# A nanobody against a Sphaerochaeta cupin protein

The target is a cupin domain-containing protein from Sphaerochaeta, and the sequence shown may be just one domain of it.

Target sequence: MNKLNYDDTTEITMAPGVSRRVLSHTPELMLVEVTFASGAIVPVHSHPHQQISYIKAGRFSFTNKGESEEAGPGDSLAFASNVEHGVSCLEDGVVLDCFTPAREDFL

The binder is a nanobody of 118 residues, starting from this sequence: EVQLVESGGGLVQPGGSLRLSCTASGMISSFYIMGWYRQAPGNQRELAATIISDGNTYYADSVKGRFTISRDKNTVYLQMNSLKPEDTAVYYCHLNIAEDFYSSTEYWGQGTQVTVSS

Predicted structure:
């Protein structure tokens, strides 16, 4: 068991009002906390990693294939490999992203 | 370079109406969020209403049913009806717009005072 203390993680700014913290990870799994301010966006993008996004707090609009879905606390979304997606933050919030394999570009 | 031009504030009695406008000059993008935040003295800036590039709108609970956000090209409007004293604040136009594949730029207007007073 390898516990990571939250206070030992590093916050990295991704874009205006968007920051991430890489949490526990192995080569095959990575958990990332992404913190959003209201009005922040992550433009439509894709990556080979599969992703599950869990909404810990706040309210978001997720865009996939030209369609959008609102998501709030307790909701989750799954994105297969190379699926394009974007995010708009409506209320200050936190999203937990799980990736497989780990996002080496975050390390 | 994007510039935000705001207008429409003022003094109004409770139950009255105002319409704010904000034009984003020089904006070209298919992915953005644009809308209005407000800040009363001593409080943090909070979202009032916003519109996303796909046309979907979102409202804070405190203004639902009274405020309507709409968009015509690069101008957004906030129609504020049934105004209450607690709506008194400086209203800031906000734009966050995608630049390239993975970057965005945030813009704030200078603010427009709205005062609701009997």

The site consists mostly of β-strands with adjoining loops. It takes in target residues Ser38 to His45 and Gly86 to Glu91, a polar stretch including Arg59, Ser61, Ser68 and Glu70, and Pro16. Both chains are numbered sequentially, without an antibody numbering scheme.

All structures and binding effects here are computed, not measured. Each trial mutates the template, meaning the best binder so far, and is compared with it.

Trial 1. Y102I and S104P alter CDR3, where Tyr102 rests on target His45 and Ser104 on target Ile41. Carrying both, the binder is predicted to bind far worse than the template. No reliable pose emerges. Proline may distort the loop by restricting its backbone, but the two effects are not separated.

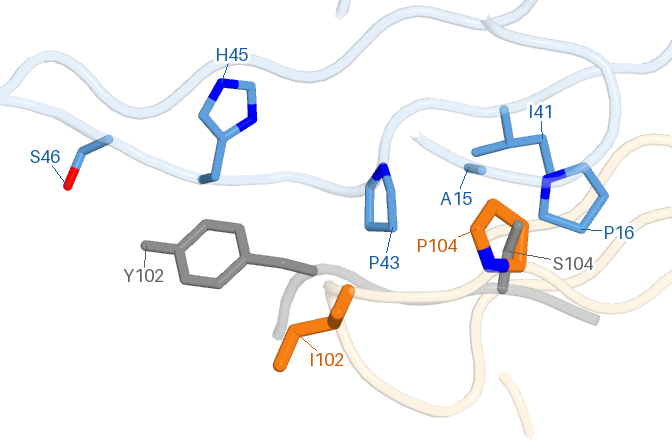
Y102I and S104P near target Pro16, Ile41, Pro43 and His45, with old side chains gray, new ones orange and target residues blue. Only one of the repeated predictions is pictured each time, with dashes for its possible hydrogen bonds; a bond that most other predictions lack is treated as absent in the text.

Trial 2. F31Q replaces a CDR1 ring that lies against target Ile41, Pro43, Val44 and Gly86. The predictions make it neutral for binding. Gln31 still touches target Pro43 and hydrogen-bonds to the backbone of Val42 and Val44, while binder Tyr102 gains a hydrogen bond to target Arg103. These bonds may offset the lost packing in this setting.

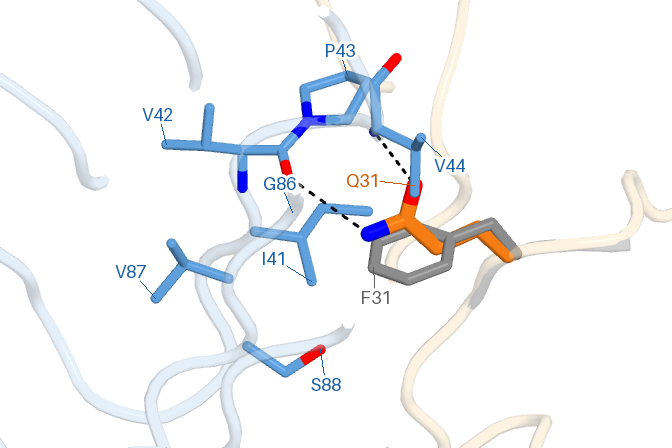
F31Q beside target Ile41, Val42, Pro43 and Val44.

Trial 3. Y102V alone removes the ring resting on target His45. In predicted binding, the variant is essentially unchanged. Val102 only grazes target Met14 and Pro43, so the ring seems dispensable. This casts suspicion on S104P in trial 1, although valine is not isoleucine.

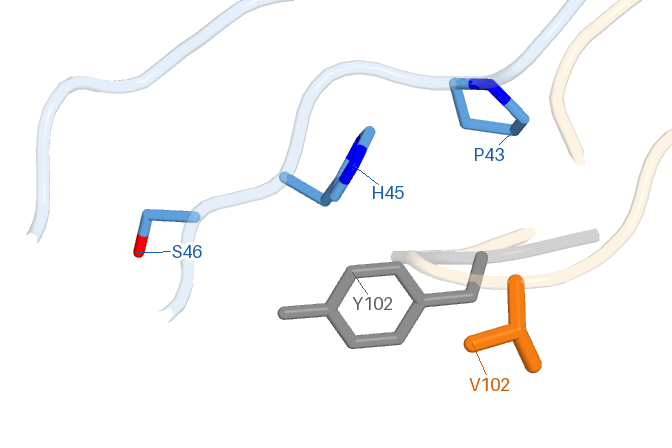
Y102V near target Pro43, His45 and Ser46.

Trial 4. F31I and F101P replace the ring on the target's Ile41–Val44 patch and a CDR3 ring that brushes target Pro43 and Val44. The pair is flagged as probably far looser than the template. The model finds no convincing pose. A branched side chain may fit the patch poorly, or proline may bend CDR3 unfavorably.

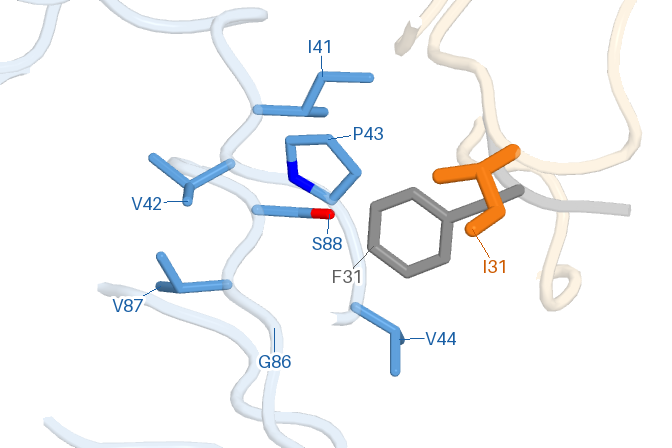
F31I beside target Ile41, Pro43, Val44 and Gly86.

Trial 5. I33M changes a CDR1 residue lying on target Gly39 and Ile41, and E99I changes a CDR3 residue with no steady target contact. With both made, recognition of the target is expected to improve, and the variant becomes the template. Met33 keeps the same partners and Ile99 still has none. Binder Asp54 gains a hydrogen bond to the backbone of target Ser68, and binder Tyr58 meets target Ser61. Flexible methionine may let the binder settle better, but neither mutation can be credited alone.

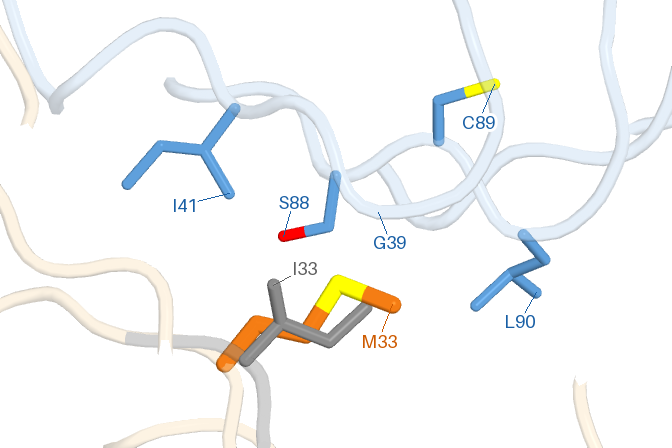
I33M near target Gly39, Ile41 and Leu90.

Trial 6. N56D, N96Y, F101L and Y102S are made together. Asn56 hydrogen-bonds to the backbone of target Ser68, and Asn96 to that of target Gly39 while touching Ile41. Phe101 skims target Val44, and Tyr102 rests on target His45. Predicted engagement of the target wanes sharply. No dependable pose remains. N96Y is a plausible cause, since it puts a bulky ring in place of a hydrogen-bonding amide, but it is not isolated.

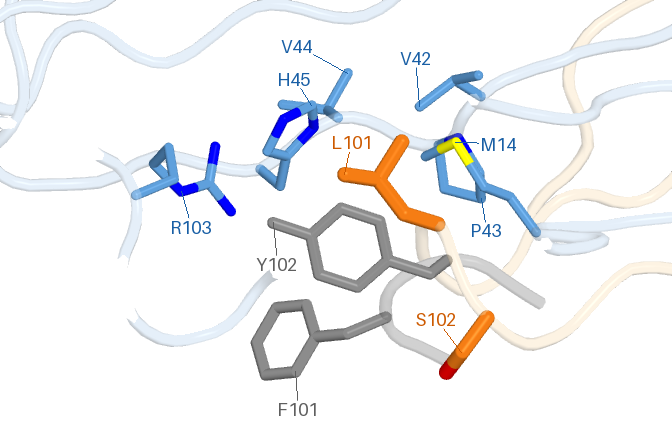
F101L and Y102S, laid onto the template's pose, near target Pro43, Val44 and His45.

Trial 7. D54P and Y58Q alter CDR2. Asp54 hydrogen-bonds to the side chain and backbone of target Ser68, while Tyr58 hydrogen-bonds to target Ser61 and lies against Ser61, Glu70 and Leu90. Carrying both, the binder is predicted to bind much more weakly. Its placement becomes uncertain. Proline cannot replace the carboxylate's hydrogen bonds and glutamine lacks a flat ring, so either loss could be responsible.

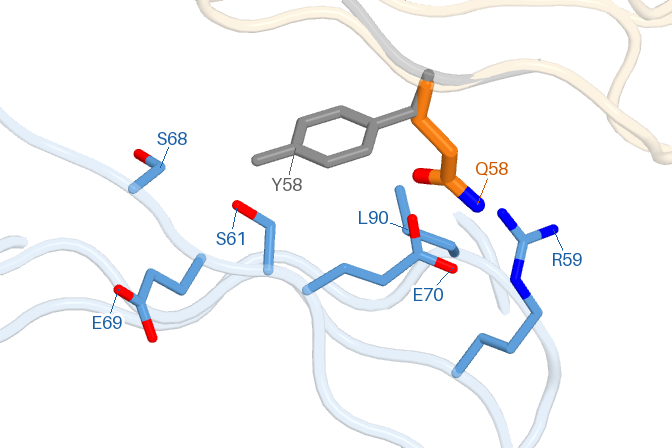
Y58Q, laid onto the template's pose, near target Arg59, Ser61, Glu70 and Leu90.

Trial 8. N56D by itself charges the CDR2 residue that hydrogen-bonds to the backbone of target Ser68. It counts as neutral for predicted binding. Asp56 makes only glancing contact with that serine. The hydrogen bond therefore seems to contribute little, and N56D alone is unlikely to explain trial 6.

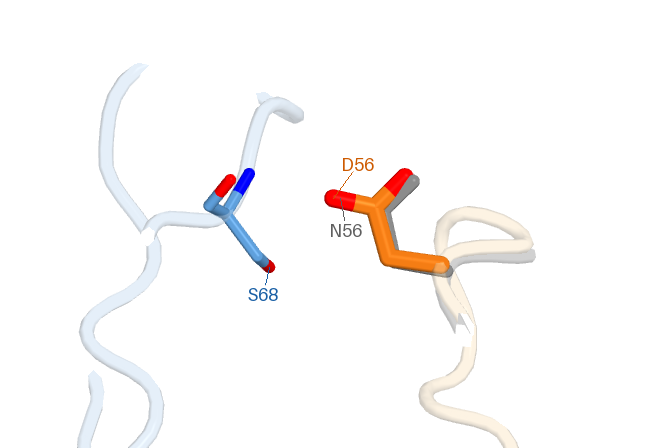
N56D beside target Ser68.

Trial 9. Y59L changes a CDR2 residue whose backbone hydrogen-bonds to target Arg59. In computed binding, the variant is about unchanged. Leu59 has no lasting target contact, while binder Asn56 and Tyr58 gain hydrogen bonds to target Ser68. A small shift of the loop may be trading one polar contact for others.

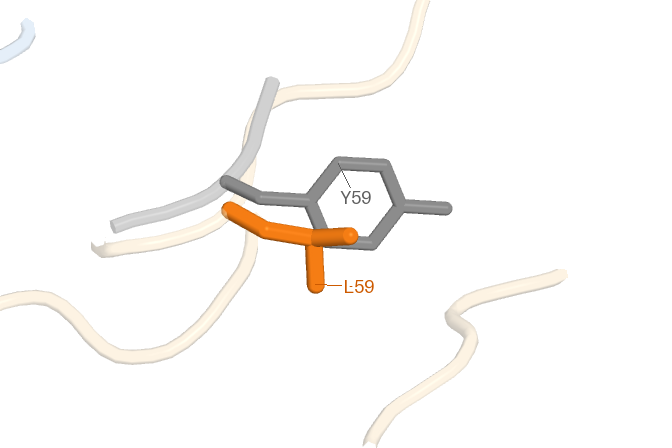
Y59L, with no target residue close enough to be drawn.

Trial 10. F101S shrinks the CDR3 ring that skims target Val44. It is flagged as probably tighter than the template and is carried forward. Ser101 only lightly touches target Pro43, Val44 and His45, so the contacts do not explain the gain. A small polar residue may suit this position better than a large hydrophobic one with little to cover.

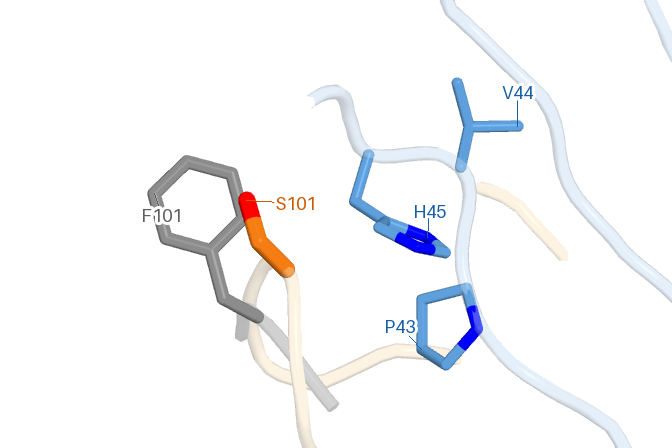
F101S near target Pro43, Val44 and His45.

Trial 11. F31Q returns on the current template, where Phe31 covers target Ile41, Pro43, Val44, Thr63, Gly86 and Val87. With this mutation made, recognition is expected to deteriorate. Gln31 reaches only target Pro43 and Val44, hydrogen-bonding to the latter's backbone. Compared with trial 2, there is more packing to lose and less hydrogen bonding in return, which may explain the difference.

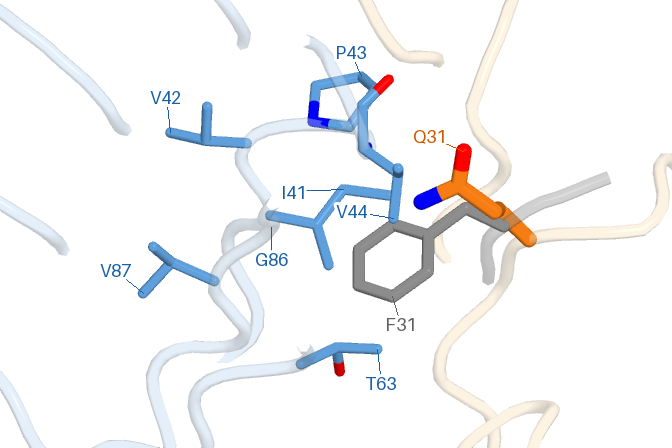
F31Q among target Ile41, Pro43, Val44, Thr63 and Val87.

Trial 12. M33F and Y58L replace a methionine lying on target Gly39, Ile41 and Leu90 and a tyrosine lying on target Arg59, Glu70 and Leu90. Modelled engagement of the target falls steeply. No trustworthy pose is found. A rigid ring may crowd position 33, or leucine may be a poor substitute for the flat ring at 58.

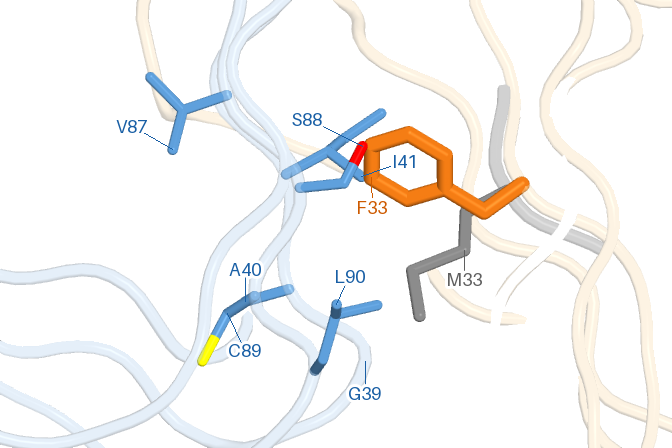
M33F, laid onto the template's pose, near target Gly39, Ile41, Ser88 and Leu90.

Trial 13. F31A cuts the ring covering the target's Ile41–Val44 patch down to a methyl group. Carrying it, the binder is predicted to bind far worse than the template. Ala31 scarcely reaches target Ile41, and a new contact between binder Glu106 and target Pro16 does not make up the loss. Alanine offers neither phenylalanine's surface nor glutamine's hydrogen bonds, which probably explains the larger penalty.

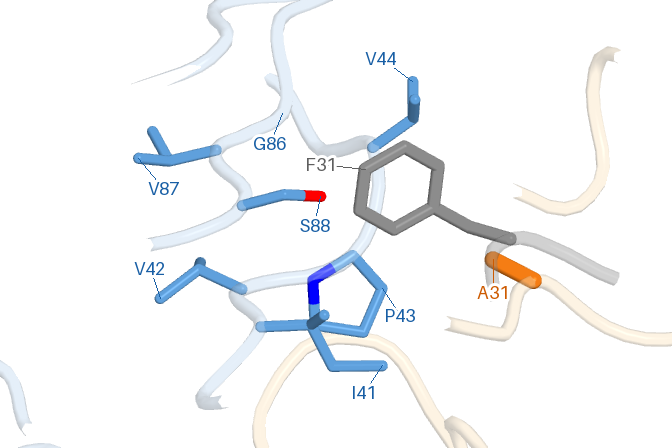
F31A beside target Ile41, Pro43, Val44 and Gly86.

Trial 14. N56F places a ring in CDR2 where Asn56 now only brushes target Ser68. The predictions make it a winner for binding, and it joins the template. Phe56 lies across target Ser61, Ser68 and Glu70. Binder Ile52 gains contact with target Ser88, while binder Leu47 leaves target Leu90. Even on this polar surface, a ring probably helps by filling space that asparagine and aspartate leave open.

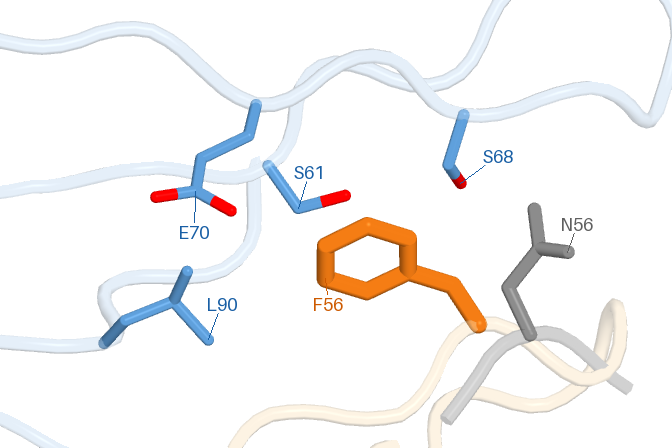
N56F near target Ser61, Ser68, Glu70 and Leu90.

Trial 15. S104G removes the CDR3 side chain that rests on target Ile41. In predicted binding, the variant is impaired. Gly104 merely grazes target Pro16, Ile41 and Pro43. Binder Met33, Ile52 and Tyr58 lose contact with target Leu90, Ser88 and Glu91, respectively, though binder Leu47 regains Leu90. Lost packing and a more flexible loop may together unsettle the interface.

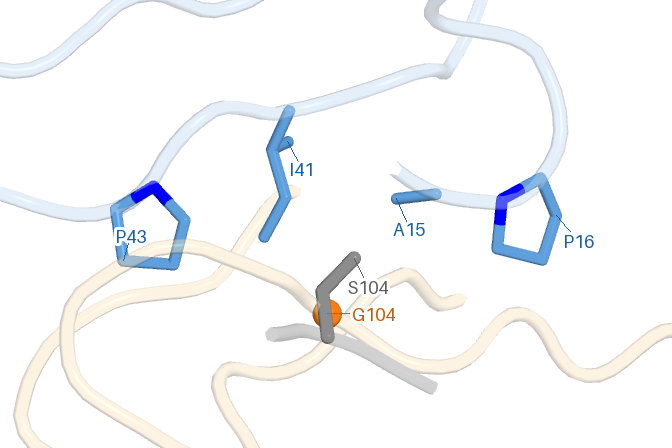
S104G near target Pro16, Ile41 and Pro43.

Trial 16. Y58H changes the ring that contacts target Arg59, Glu70, Leu90 and Glu91 and hydrogen-bonds to Glu91. It is flagged as probably indistinguishable from the template. His58 keeps target Leu90 and Glu91, including the hydrogen bond. Binder Met33 gains target Cys89, while binder Phe56 loses target Ser61 and Glu70. A smaller ring able to donate a hydrogen bond appears sufficient.

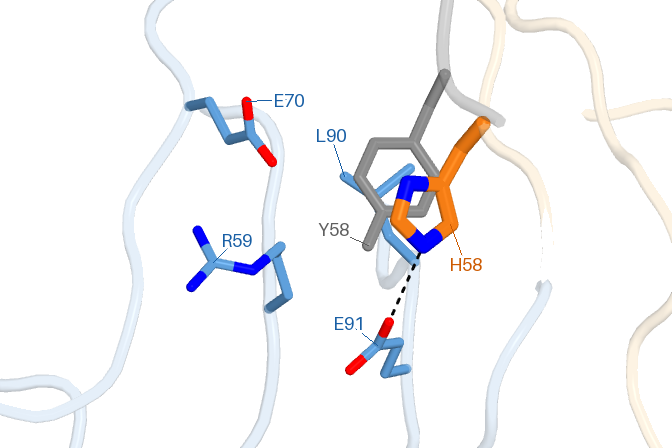
Y58H near target Arg59, Glu70, Leu90 and Glu91.

Trial 17. I52L and Y58H alter CDR2, where Ile52 touches target Ser88 and Tyr58 spans target Arg59, Glu70, Leu90 and Glu91. With both made, recognition is expected to stay much the same. Leu52 keeps the serine contact and His58 behaves as in trial 16. Position 52 seems to accept either aliphatic shape.

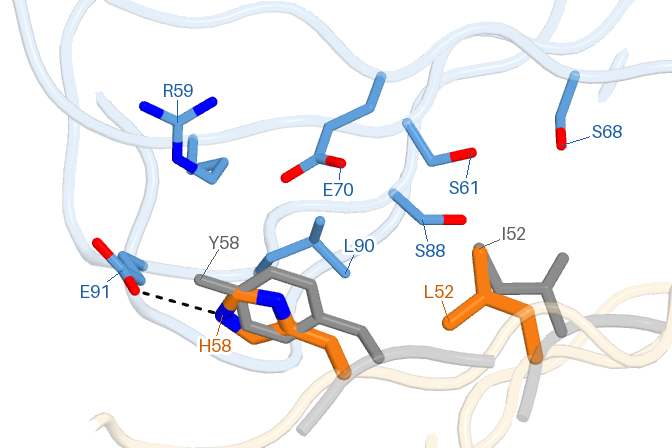
I52L and Y58H near target Ser88, Leu90 and Glu91.

Trial 18. A98I enlarges a small CDR3 residue resting on target Pro43. Predicted engagement of the target drops greatly. Ile98 touches both target Ile41 and Pro43, but binder Phe31 loses target Val44 and Gly86, and binder Ile52 loses target Ser88. The added bulk probably pushes Phe31 off part of its patch, so a local gain in contact costs more elsewhere.

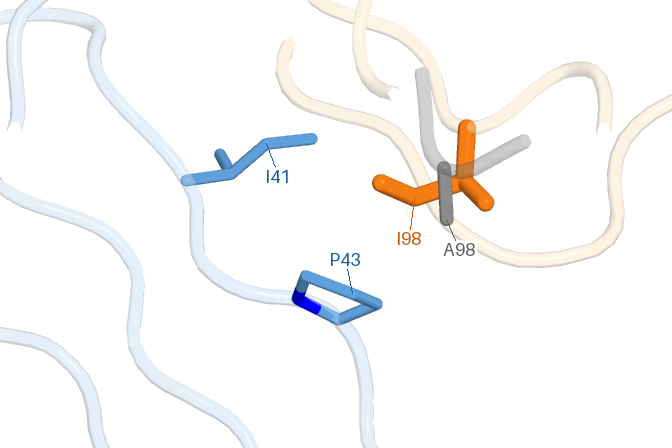
A98I beside target Ile41 and Pro43.

Trial 19. I52L and Y58H are combined with I97M and S104T. Ile52 touches target Ser88, and Tyr58 spans target Arg59, Glu70, Leu90 and Glu91. In CDR3, Ile97 skims target Ile41 and Ser104 rests on it. Carrying all four, the binder is predicted to bind better and becomes the template. Leu52 touches target Ser88 and Leu90, His58 holds Leu90 and Glu91, and Met97 still only skims Ile41. Thr104 covers both target Ile41 and Pro43. Since the CDR2 pair alone is neutral, the gain probably involves the CDR3 mutations. Threonine's extra methyl is a plausible contributor, though it is not tested separately.

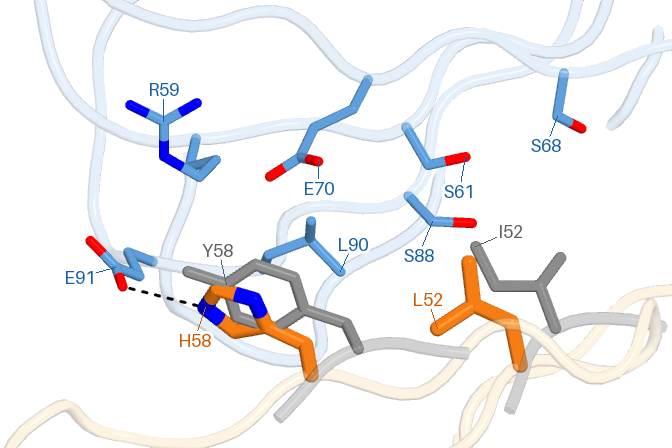
I52L and Y58H near target Arg59, Ser88, Leu90 and Glu91.

The best design overall is that of trial 19, which carries I33M, I52L, N56F, Y58H, I97M, E99I, F101S and S104T. It is predicted to bind far better than the starting nanobody, with a confidently modelled interface.

Final sequence: EVQLVESGGGLVQPGGSLRLSCTASGMISSFYMMGWYRQAPGNQRELAATILSDGFTHYADSVKGRFTISRDKNTVYLQMNSLKPEDTAVYYCHLNMAIDSYSTTEYWGQGTQVTVSS

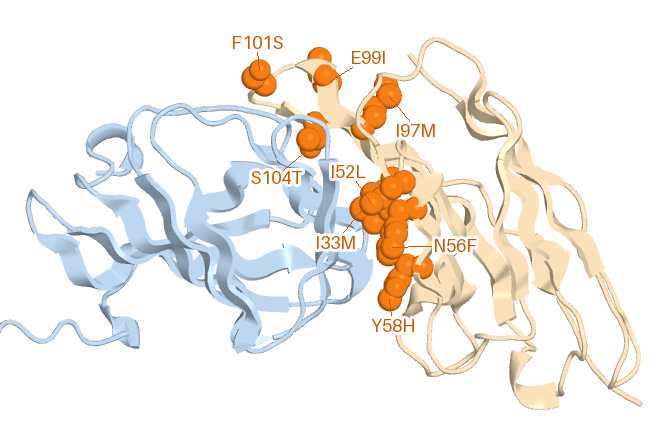
The final complex, with the target pale blue, the binder pale orange and side chains that differ from the start as orange spheres.

The predictions favor close coverage of the target's nonpolar Ile41–Val44 patch. On the binder, this calls for phenylalanine at 31, a small residue at 98 and serine or threonine at 104. Serine is preferred to phenylalanine at 101, where it finally hydrogen-bonds to the backbone of target Val44.

Around target Ser88 to Glu91, the favored binder has flexible methionine at 33, an aliphatic residue at 52, phenylalanine at 56 and a hydrogen-bonding ring, tyrosine or histidine, at 58. All four converge on target Leu90. Hydrogen bonds frame this packing: binder Tyr37 to target Ser38 and Gly39, binder Asn96 to the Gly39 backbone, and binder Asp54 to target Ser68, although none is tested alone. Binder positions 59 and 102 appear more tolerant.

The predictions argue against shrinking binder residue 31, enlarging 98 or placing glycine at 104. Prolines at 54, 101 or 104, bulky rings at 33 or 96, and loss of the ring at 58 also warrant caution, though each occurs only in combination with other mutations.